# Designing a minibinder for a CFA20 domain-containing protein

How can a small helical protein satisfy a surface that mixes exposed hydrophobic groups, charged side chains and loop backbone? The first need covering, while the others need polar partners to replace water. This is the problem posed by our target, a CFA20 domain-containing protein from Cimicoidea.

Target sequence, possibly one domain of the protein: MFRNSYQNGLLSIFYSCGSRPLRLWSKNVKNGYVKRVTDEQVKSLVLELIGNNVVSTYIACPADMSESLGIKLPFLVLIVKNLKKYFTFEIQVLDDKQTRRKFTVSNASTQTRIRNFETTLPVNLNPGWNNIQFNMAEITKKAYGTNFVECTRIHIHANCRLRRVFFSDKAYPDEELPKSYKLFQRDTSAHSLNTPPDTATRSPSQDNKSEQSSSSKRSFAN

Starting binder, 64 residues: MSEERKKKLKILFVYLASEFDDPEELLEFIEEFEFWFKKAKDPYKFFKSIVKKYGLKKEILKLI

Computed backbone of the complex, before any changes:
Amino acid sequence: MFRNSYQNGLLSIFYSCGSRPLRLWSKNVKNGYVKRVTDEQVKSLVLELIGNNVVSTYIACPADMSESLGIKLPFLVLIVKNLKKYFTFEIQVLDDKQTRRKFTVSNASTQTRIRNFETTLPVNLNPGWNNIQFNMAEITKKAYGTNFVECTRIHIHANCRLRRVFFSDKAYPDEELPKSYKLFQRDTSAHSLNTPPDTATRSPSQDNKSEQSSSSKRSFAN
Amino acid sequence: MSEERKKKLKILFVYLASEFDDPEELLEFIEEFEFWFKKAKDPYKFFKSIVKKYGLKKEILKLI
Repeated sequence: MFRNSYQNGLLSIFYSCGSRPLRLWSKNVKNGYVKRVTDEQVKSLVLELIGNNVVSTYIACPADMSESLGIKLPFLVLIVKNLKKYFTFEIQVLDDKQTRRKFTVSNASTQTRIRNFETTLPVNLNPGWNNIQFNMAEITKKAYGTNFVECTRIHIHANCRLRRVFFSDKAYPDEELPKSYKLFQRDTSAHSLNTPPDTATRSPSQDNKSEQSSSSKRSFAN
Repeated sequence: MSEERKKKLKILFVYLASEFDDPEELLEFIEEFEFWFKKAKDPYKFFKSIVKKYGLKKEILKLI
């Protein structure tokens, strides 16, 4: 999909606010739902994934199972809300030995479990919104002693609210990100209102406070 | 980056922007272009990613 495309800076494959947020994705839903809802903390549309069986309610990119993302950017970033339920995402990578490795990341896991073609990893989420940074290059090296070449596929399972999925060439601090890539994407951020003249009108602080408490960099590989 | 190259990239930006029929996707593209333009590295690959991501017409890539 993106192999001979942009491989510097940022590449977003999901944003919740467009008219076609799943244009690159397929969805599978059993005894659950995948729909957009308004989130009170971010005060905009987010994708909500809910299911009792997290295995059978998910979105996948690319939508075509025979296609590969071909994304060589080593960092994967999820902007995701913890719903205090089980949450899982999976990535498939290609390494420099031409081996496909699957990483399953879940808050239902308590230990790292490495197998020849599949690794399961725990993740801890703060309450509310999280910025999850996943260093695919580092975890491939740690698990298999091999070098990351590209991400080929991603699955995001219930249960969560999802705002953005993007890849990056480095771990960017929030202030360096474009506005719609920030964890707190409201147009009335305290930063924009600190310029006097300045009569700053403050944004609702409750959303910022909640998202800030959950916005600590939670990178499994870092 | 030379002023001539900046002008070419801005013209290509305008052509690609005109292909968007969704204001939310257009706003996202504007942000992504601004972020990329600071680095201005490999314009063909950047705009190729935009055409693929938004399902735009590939003919626009000939303008690079």

Nothing here is measured: every structure and every effect on binding is a prediction. Each trial modifies the baseline, the best design so far, and is compared with it.

## The acidic edge and the aromatics of helix 2

Trial 1, E25→D/K41→L, is expected to give a weaker binder. Binder E25 forms salt bridges with target R20 and R23. The shorter aspartate keeps R23 and hydrogen-bonds to target S19, while binder D22 loses its own bonds to that serine. In a binder loop, L41 settles against target Y6 and N8, which lysine only grazed. The polar losses may outweigh these gains, and the starting design remains the baseline.

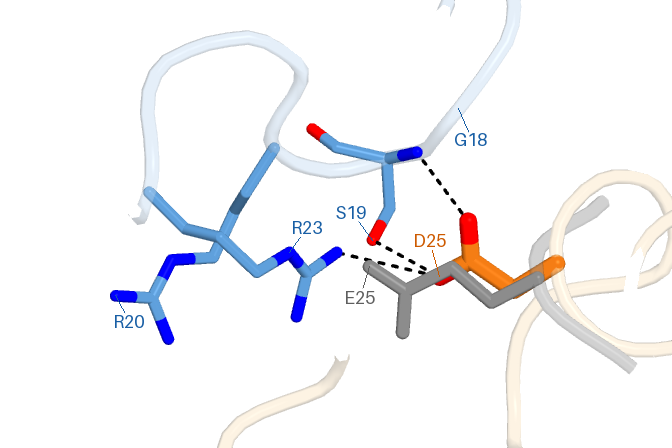
E25→D beside target S19, R20 and R23, with the old side chain in gray, the new in orange and target residues in blue. The close-ups each come from a single predicted structure, whose polar contacts are dashed; the text follows the consensus of the predictions, so the two can differ.

With W36→F/Y44→F, trial 2 is expected to yield a much weaker binder. Binder W36 normally lies against target Y6, whereas binder Y44, in helix 3, has no lasting target contact. The variant cannot be placed reliably on the target, so its contacts are unknown. A smaller ring at 36 may cover too little surface, although the lost hydroxyl at 44 could also matter.

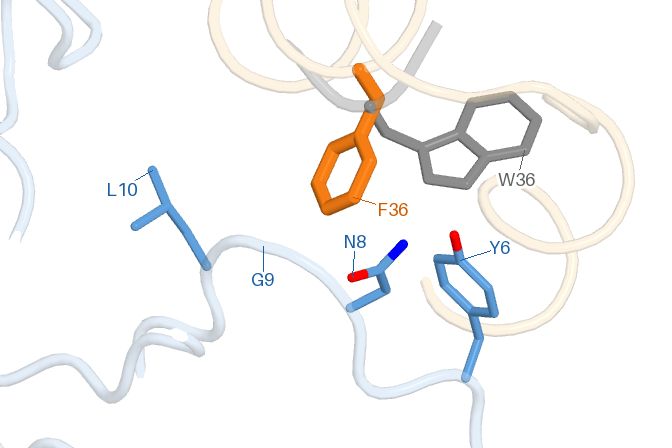
W36→F near target Y6, N8, G9 and L10.

Trial 3 combines E24→D/F35→E/K52→Q/Y54→F, and a much weaker binder is expected. No dependable complex emerges. In the baseline, binder F35 sits among target L10, Y172 and P178, where a carboxylate would probably be costly to bury. The other substituted positions also touch the target, at C17 and G18, M1 and F2, and R23 respectively, so the blame may be shared.

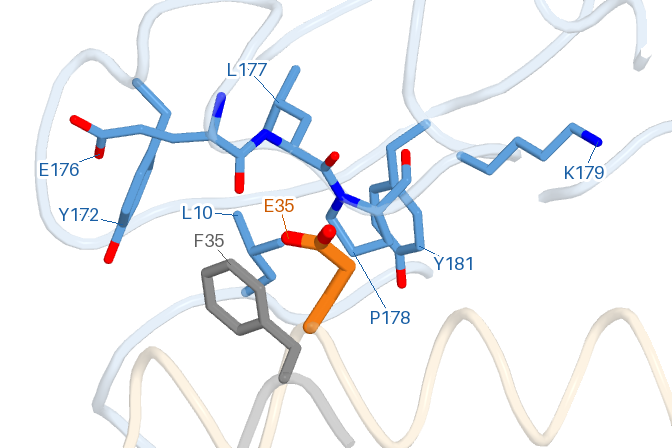
F35→E overlaid on the baseline pose, among target L10, Y172 and P178.

## Helix 3 and the target's N-terminus

Trial 4, K45→E/K52→I, is expected to give a stronger binder. Binder K52 touches target F2 and hydrogen-bonds to the backbone of M1; isoleucine gives up that bond and rests against both residues. Binder E45 keeps the backbone hydrogen bond to target Y6 and adds packing against it. A nonpolar side chain plausibly suits methionine and phenylalanine, but neither substitution is tested alone. Both enter the baseline.

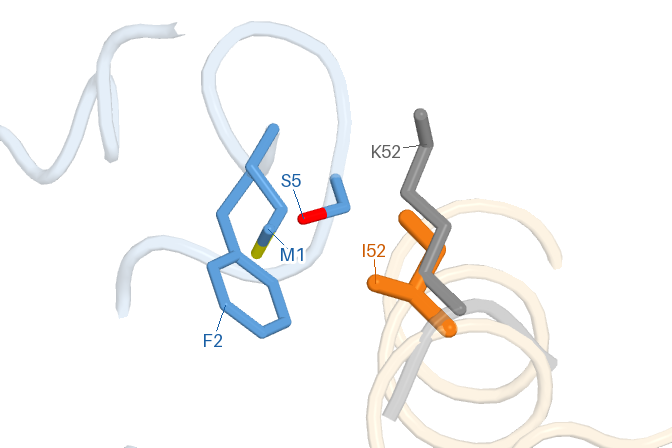
K52→I beside target M1, F2 and S5.

From W36→D/K48→R in trial 5, we expect a much weaker binder. The model finds no convincing bound arrangement. Aspartate replaces the broad ring facing target Y6 with a small charged group, a likely liability. Arginine might also disturb the contacts of binder K48, which lies along target N4 and S5 and bonds to the N4 backbone.

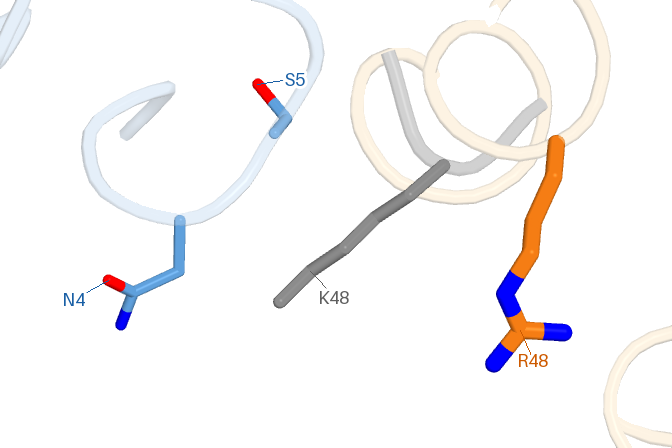
K48→R overlaid on the baseline pose, beside target N4 and S5.

## Helix 2 and the surface around target P178

Trial 6 introduces E28→Y/Y54→E, and the variant is expected to be a much weaker binder. Its position on the target is uncertain. Binder E28 lies against target Y15 and forms a salt bridge with R164, which neutral tyrosine cannot reproduce. Binder Y54 only brushes target R23 in this baseline, though it might support the binder's own fold.

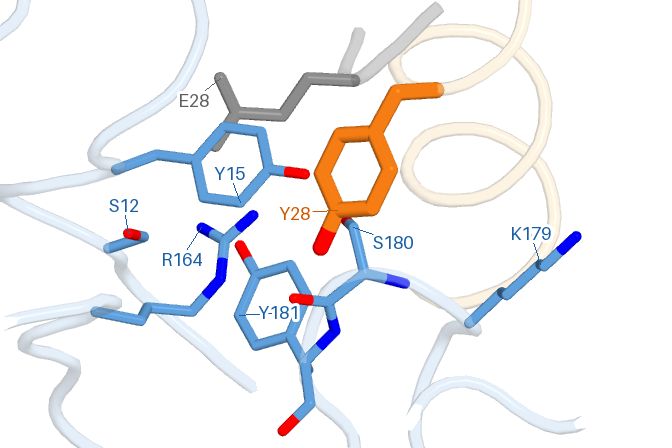
E28→Y overlaid on the baseline pose, near target Y15, R164 and Y181.

For trial 7, E24→R/E31→F/F35→Y/Y54→N, the expectation is a much weaker binder. There is no trustworthy complex to inspect. Binder E31 normally hydrogen-bonds to the side chain and backbone of target S180, which phenylalanine cannot do. Tyrosine at 35 also brings a hydroxyl toward the largely nonpolar patch at target L10 and P178. Either could hurt, as could the changes at 24 and 54.

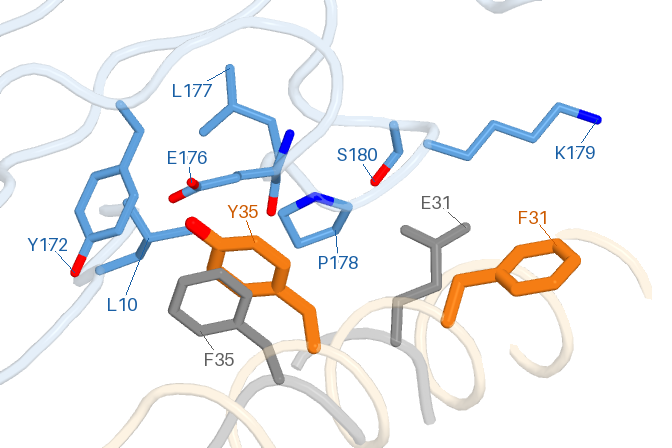
F35→Y/E31→F overlaid on the baseline pose, with target L10, Y172, P178 and S180.

The trial 8 variant, E31→K/F35→V/W36→F/K53→H, is expected to be a much weaker binder. It has no well-defined placement. The charge facing target S180 is reversed, and the side chains covering target L10 and Y6 shrink, so polar pairing and packing probably suffer together. Binder K53 bonds to target R23 through its backbone, which histidine could in principle preserve.

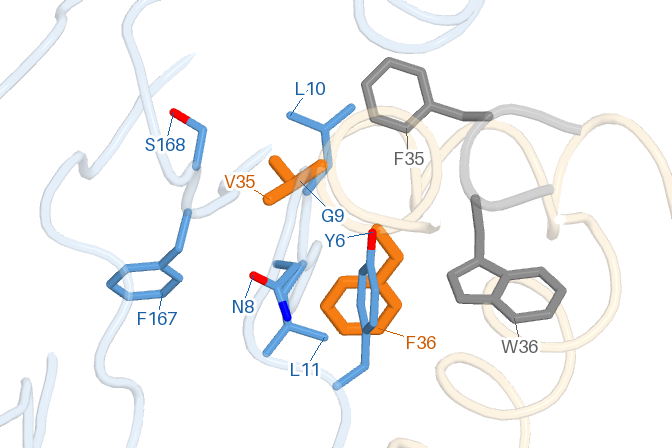
F35→V/W36→F overlaid on the baseline pose, near target Y6, G9, L10 and L11.

## Around target F2 and Y6

Trial 9 pairs E25→D/S49→I and is expected to produce a much stronger binder. In helix 3, binder S49 barely reaches the target, whereas isoleucine fits against target F2 and L11. Binder D25 keeps the salt bridge to target R23 and again takes over the S19 hydrogen bonds from binder D22. Since that exchange also occurs in the unfavorable trial 1, hydrophobic filling at 49 is the likelier explanation, though it is not isolated. Both substitutions are carried forward.

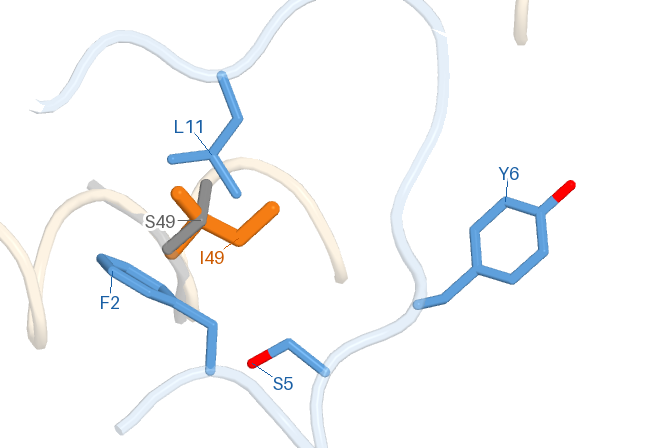
S49→I among target F2, S5, Y6 and L11.

After E31→A/W36→F in trial 10, a much weaker binder is expected. The variant cannot be positioned with confidence. Alanine removes the carboxylate that bonds to target S180, and phenylalanine shrinks the ring now touching target Y6 and N8. The same ring change appears in trial 2, which strengthens the suspicion that aromatic character alone is insufficient there.

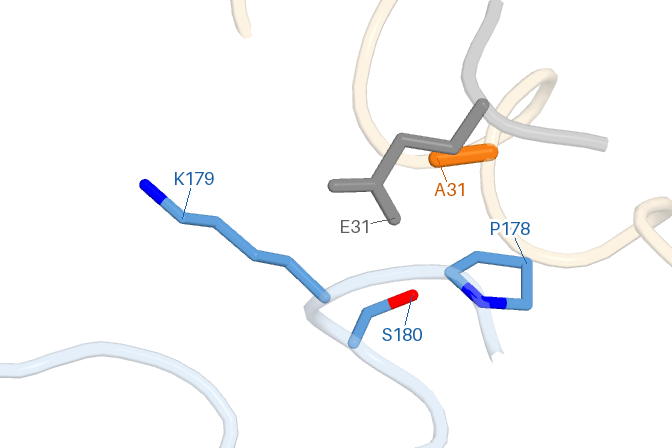
E31→A overlaid on the baseline pose, beside target P178, K179 and S180.

Trial 11 makes the binder substitutions Y15→K/L16→I/F37→V/K41→L, and the result is expected to be a stronger binder. Positions 15 and 16 in helix 1 and 37 in helix 2 have no persistent target contact before or after. Binder L41 meets target Y6 and N8, where lysine had no steady hold, and binder K39 gains a hydrogen bond to N8. Meanwhile, binder W36 loses contact with N8, and binder E45 loses its bond to the Y6 backbone.

Leucine's packing may help, but so may changes within the binder. All four substitutions join the baseline, which now contains both from trial 1: a pair that loses in one setting can still belong to a better design.

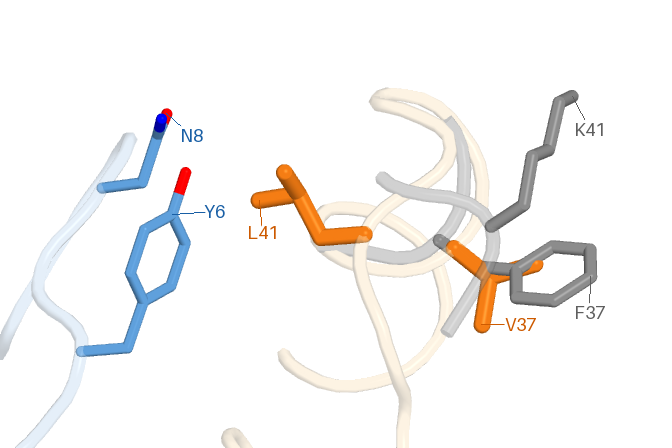
K41→L/F37→V, shown with target Y6 and N8.

## The target's S12 to L24 stretch

Trial 12, E24→N/W36→F/K39→S/K53→D, is expected to give a much weaker binder. No reliable complex is found. Binder K53 now donates a hydrogen bond to the target S12 backbone, and binder K39 forms a salt bridge with target D169. Their replacements cannot fill those roles. The ring at 36 shrinks as well, so several causes are plausible.

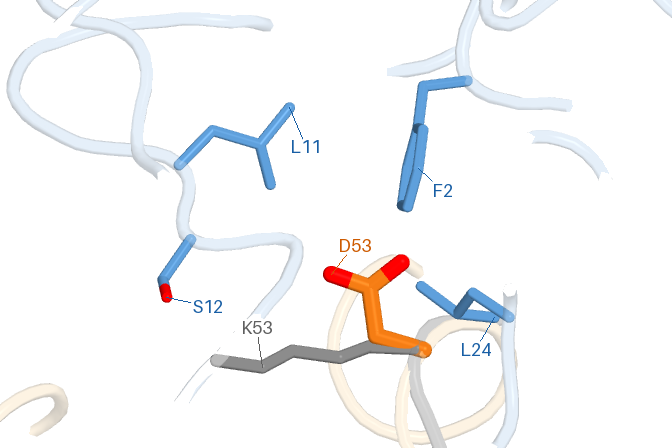
K53→D overlaid on the baseline pose, near target F2, L11, S12 and L24.

With E24→I/K53→H, the trial 13 design is expected to be a weaker binder. Binder I24 touches target G18 as well as C17. Binder H53 retains the bond to target S12, adds bonds to R23 and leans on L24, while binder K39 loses its bond to target N8. These contacts, mostly gains, do not explain the outcome.

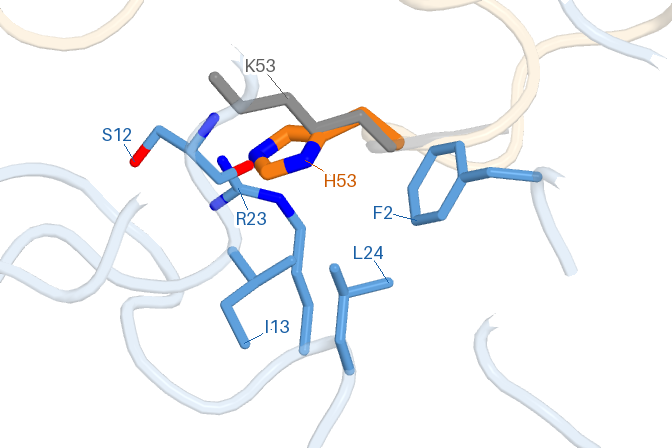
K53→H beside target S12, R23 and L24.

Trial 14 brings D22→Y/D25→H/I52→V/K53→T, for which a much weaker binder is expected. Its bound geometry is unresolved. Binder D22 and D25 both hydrogen-bond to target S19, and D25 pairs with target R23, so bulky rings probably disrupt this network. The shorter side chains at 52 and 53 may also reach target F2 and S12 less well.

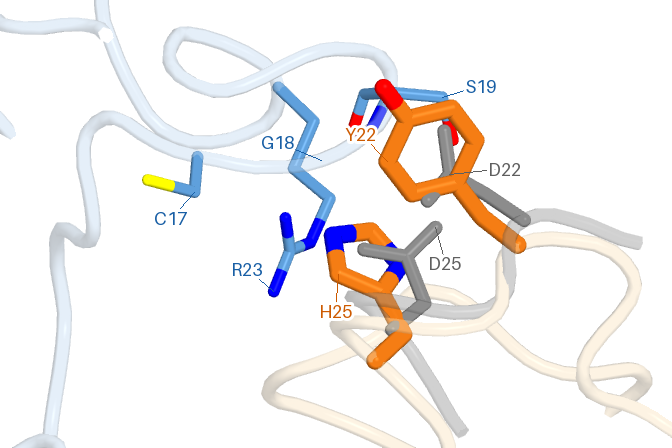
D25→H/D22→Y beside target C17, G18, S19 and R23.

## Across the binding face

In trial 15, D22→A/E31→R/F35→Y/I49→L is expected to make a much weaker binder. Binder A22 and R31 merely skim target S19 and S180, losing the hydrogen bonds there. Binder Y35 keeps target L10 and P178 but loses G9 and Y172, and binder L49 keeps target S5 but loses F2. Contacts thin even at the conservative substitutions, suggesting that shape matters alongside chemical class.

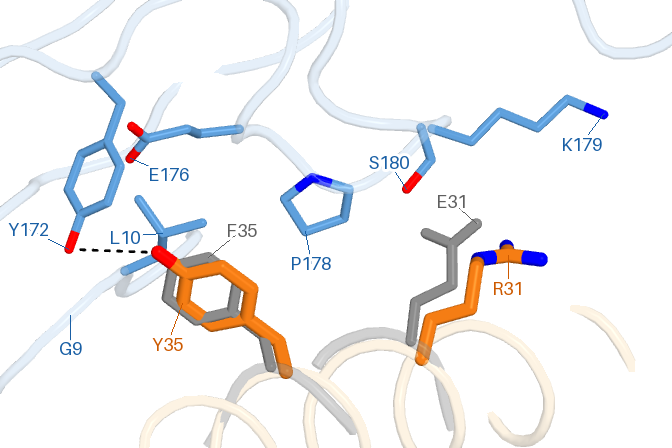
F35→Y/E31→R with target G9, L10, Y172, P178 and S180.

## What the target wants

The best design comes from trial 11 and is expected to be a much stronger binder than the start. It carries Y15→K/L16→I/E25→D/F37→V/K41→L/K45→E/S49→I/K52→I.

Final sequence: MSEERKKKLKILFVKIASEFDDPEDLLEFIEEFEFWVKKALDPYEFFKIIVIKYGLKKEILKLI

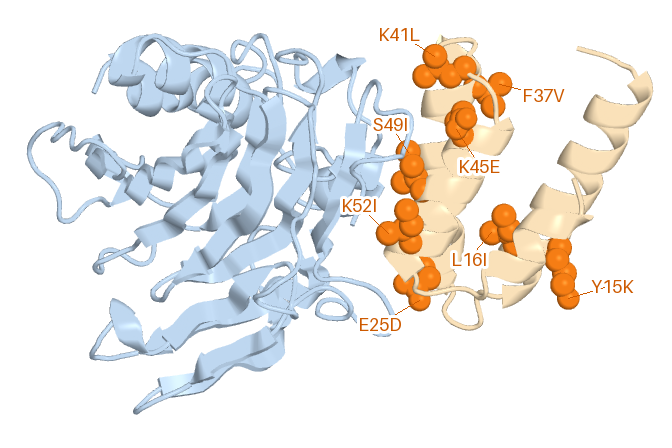
The final complex, with the target in pale blue, the binder in pale orange and side chains that differ from the start as orange spheres.

The predictions favor a hydrophobic center: binder F35 against target L10, Y172 and P178, binder W36 and L41 against target Y6, and binder I49 and I52 against target F2. Around it they favor matched polar groups: acids at binder 22 and 25 for the target's S19 and R23 loop, glutamates at 28, 31 and 32 for target R164, S180 and Y181, and lysines at 39 and 53 for target D169 and the S12 backbone.

They disfavor designs that shrink or add polarity to the central aromatics, or that remove the acids at 28 and 31. Because every trial changes several residues, each of these preferences remains an inference.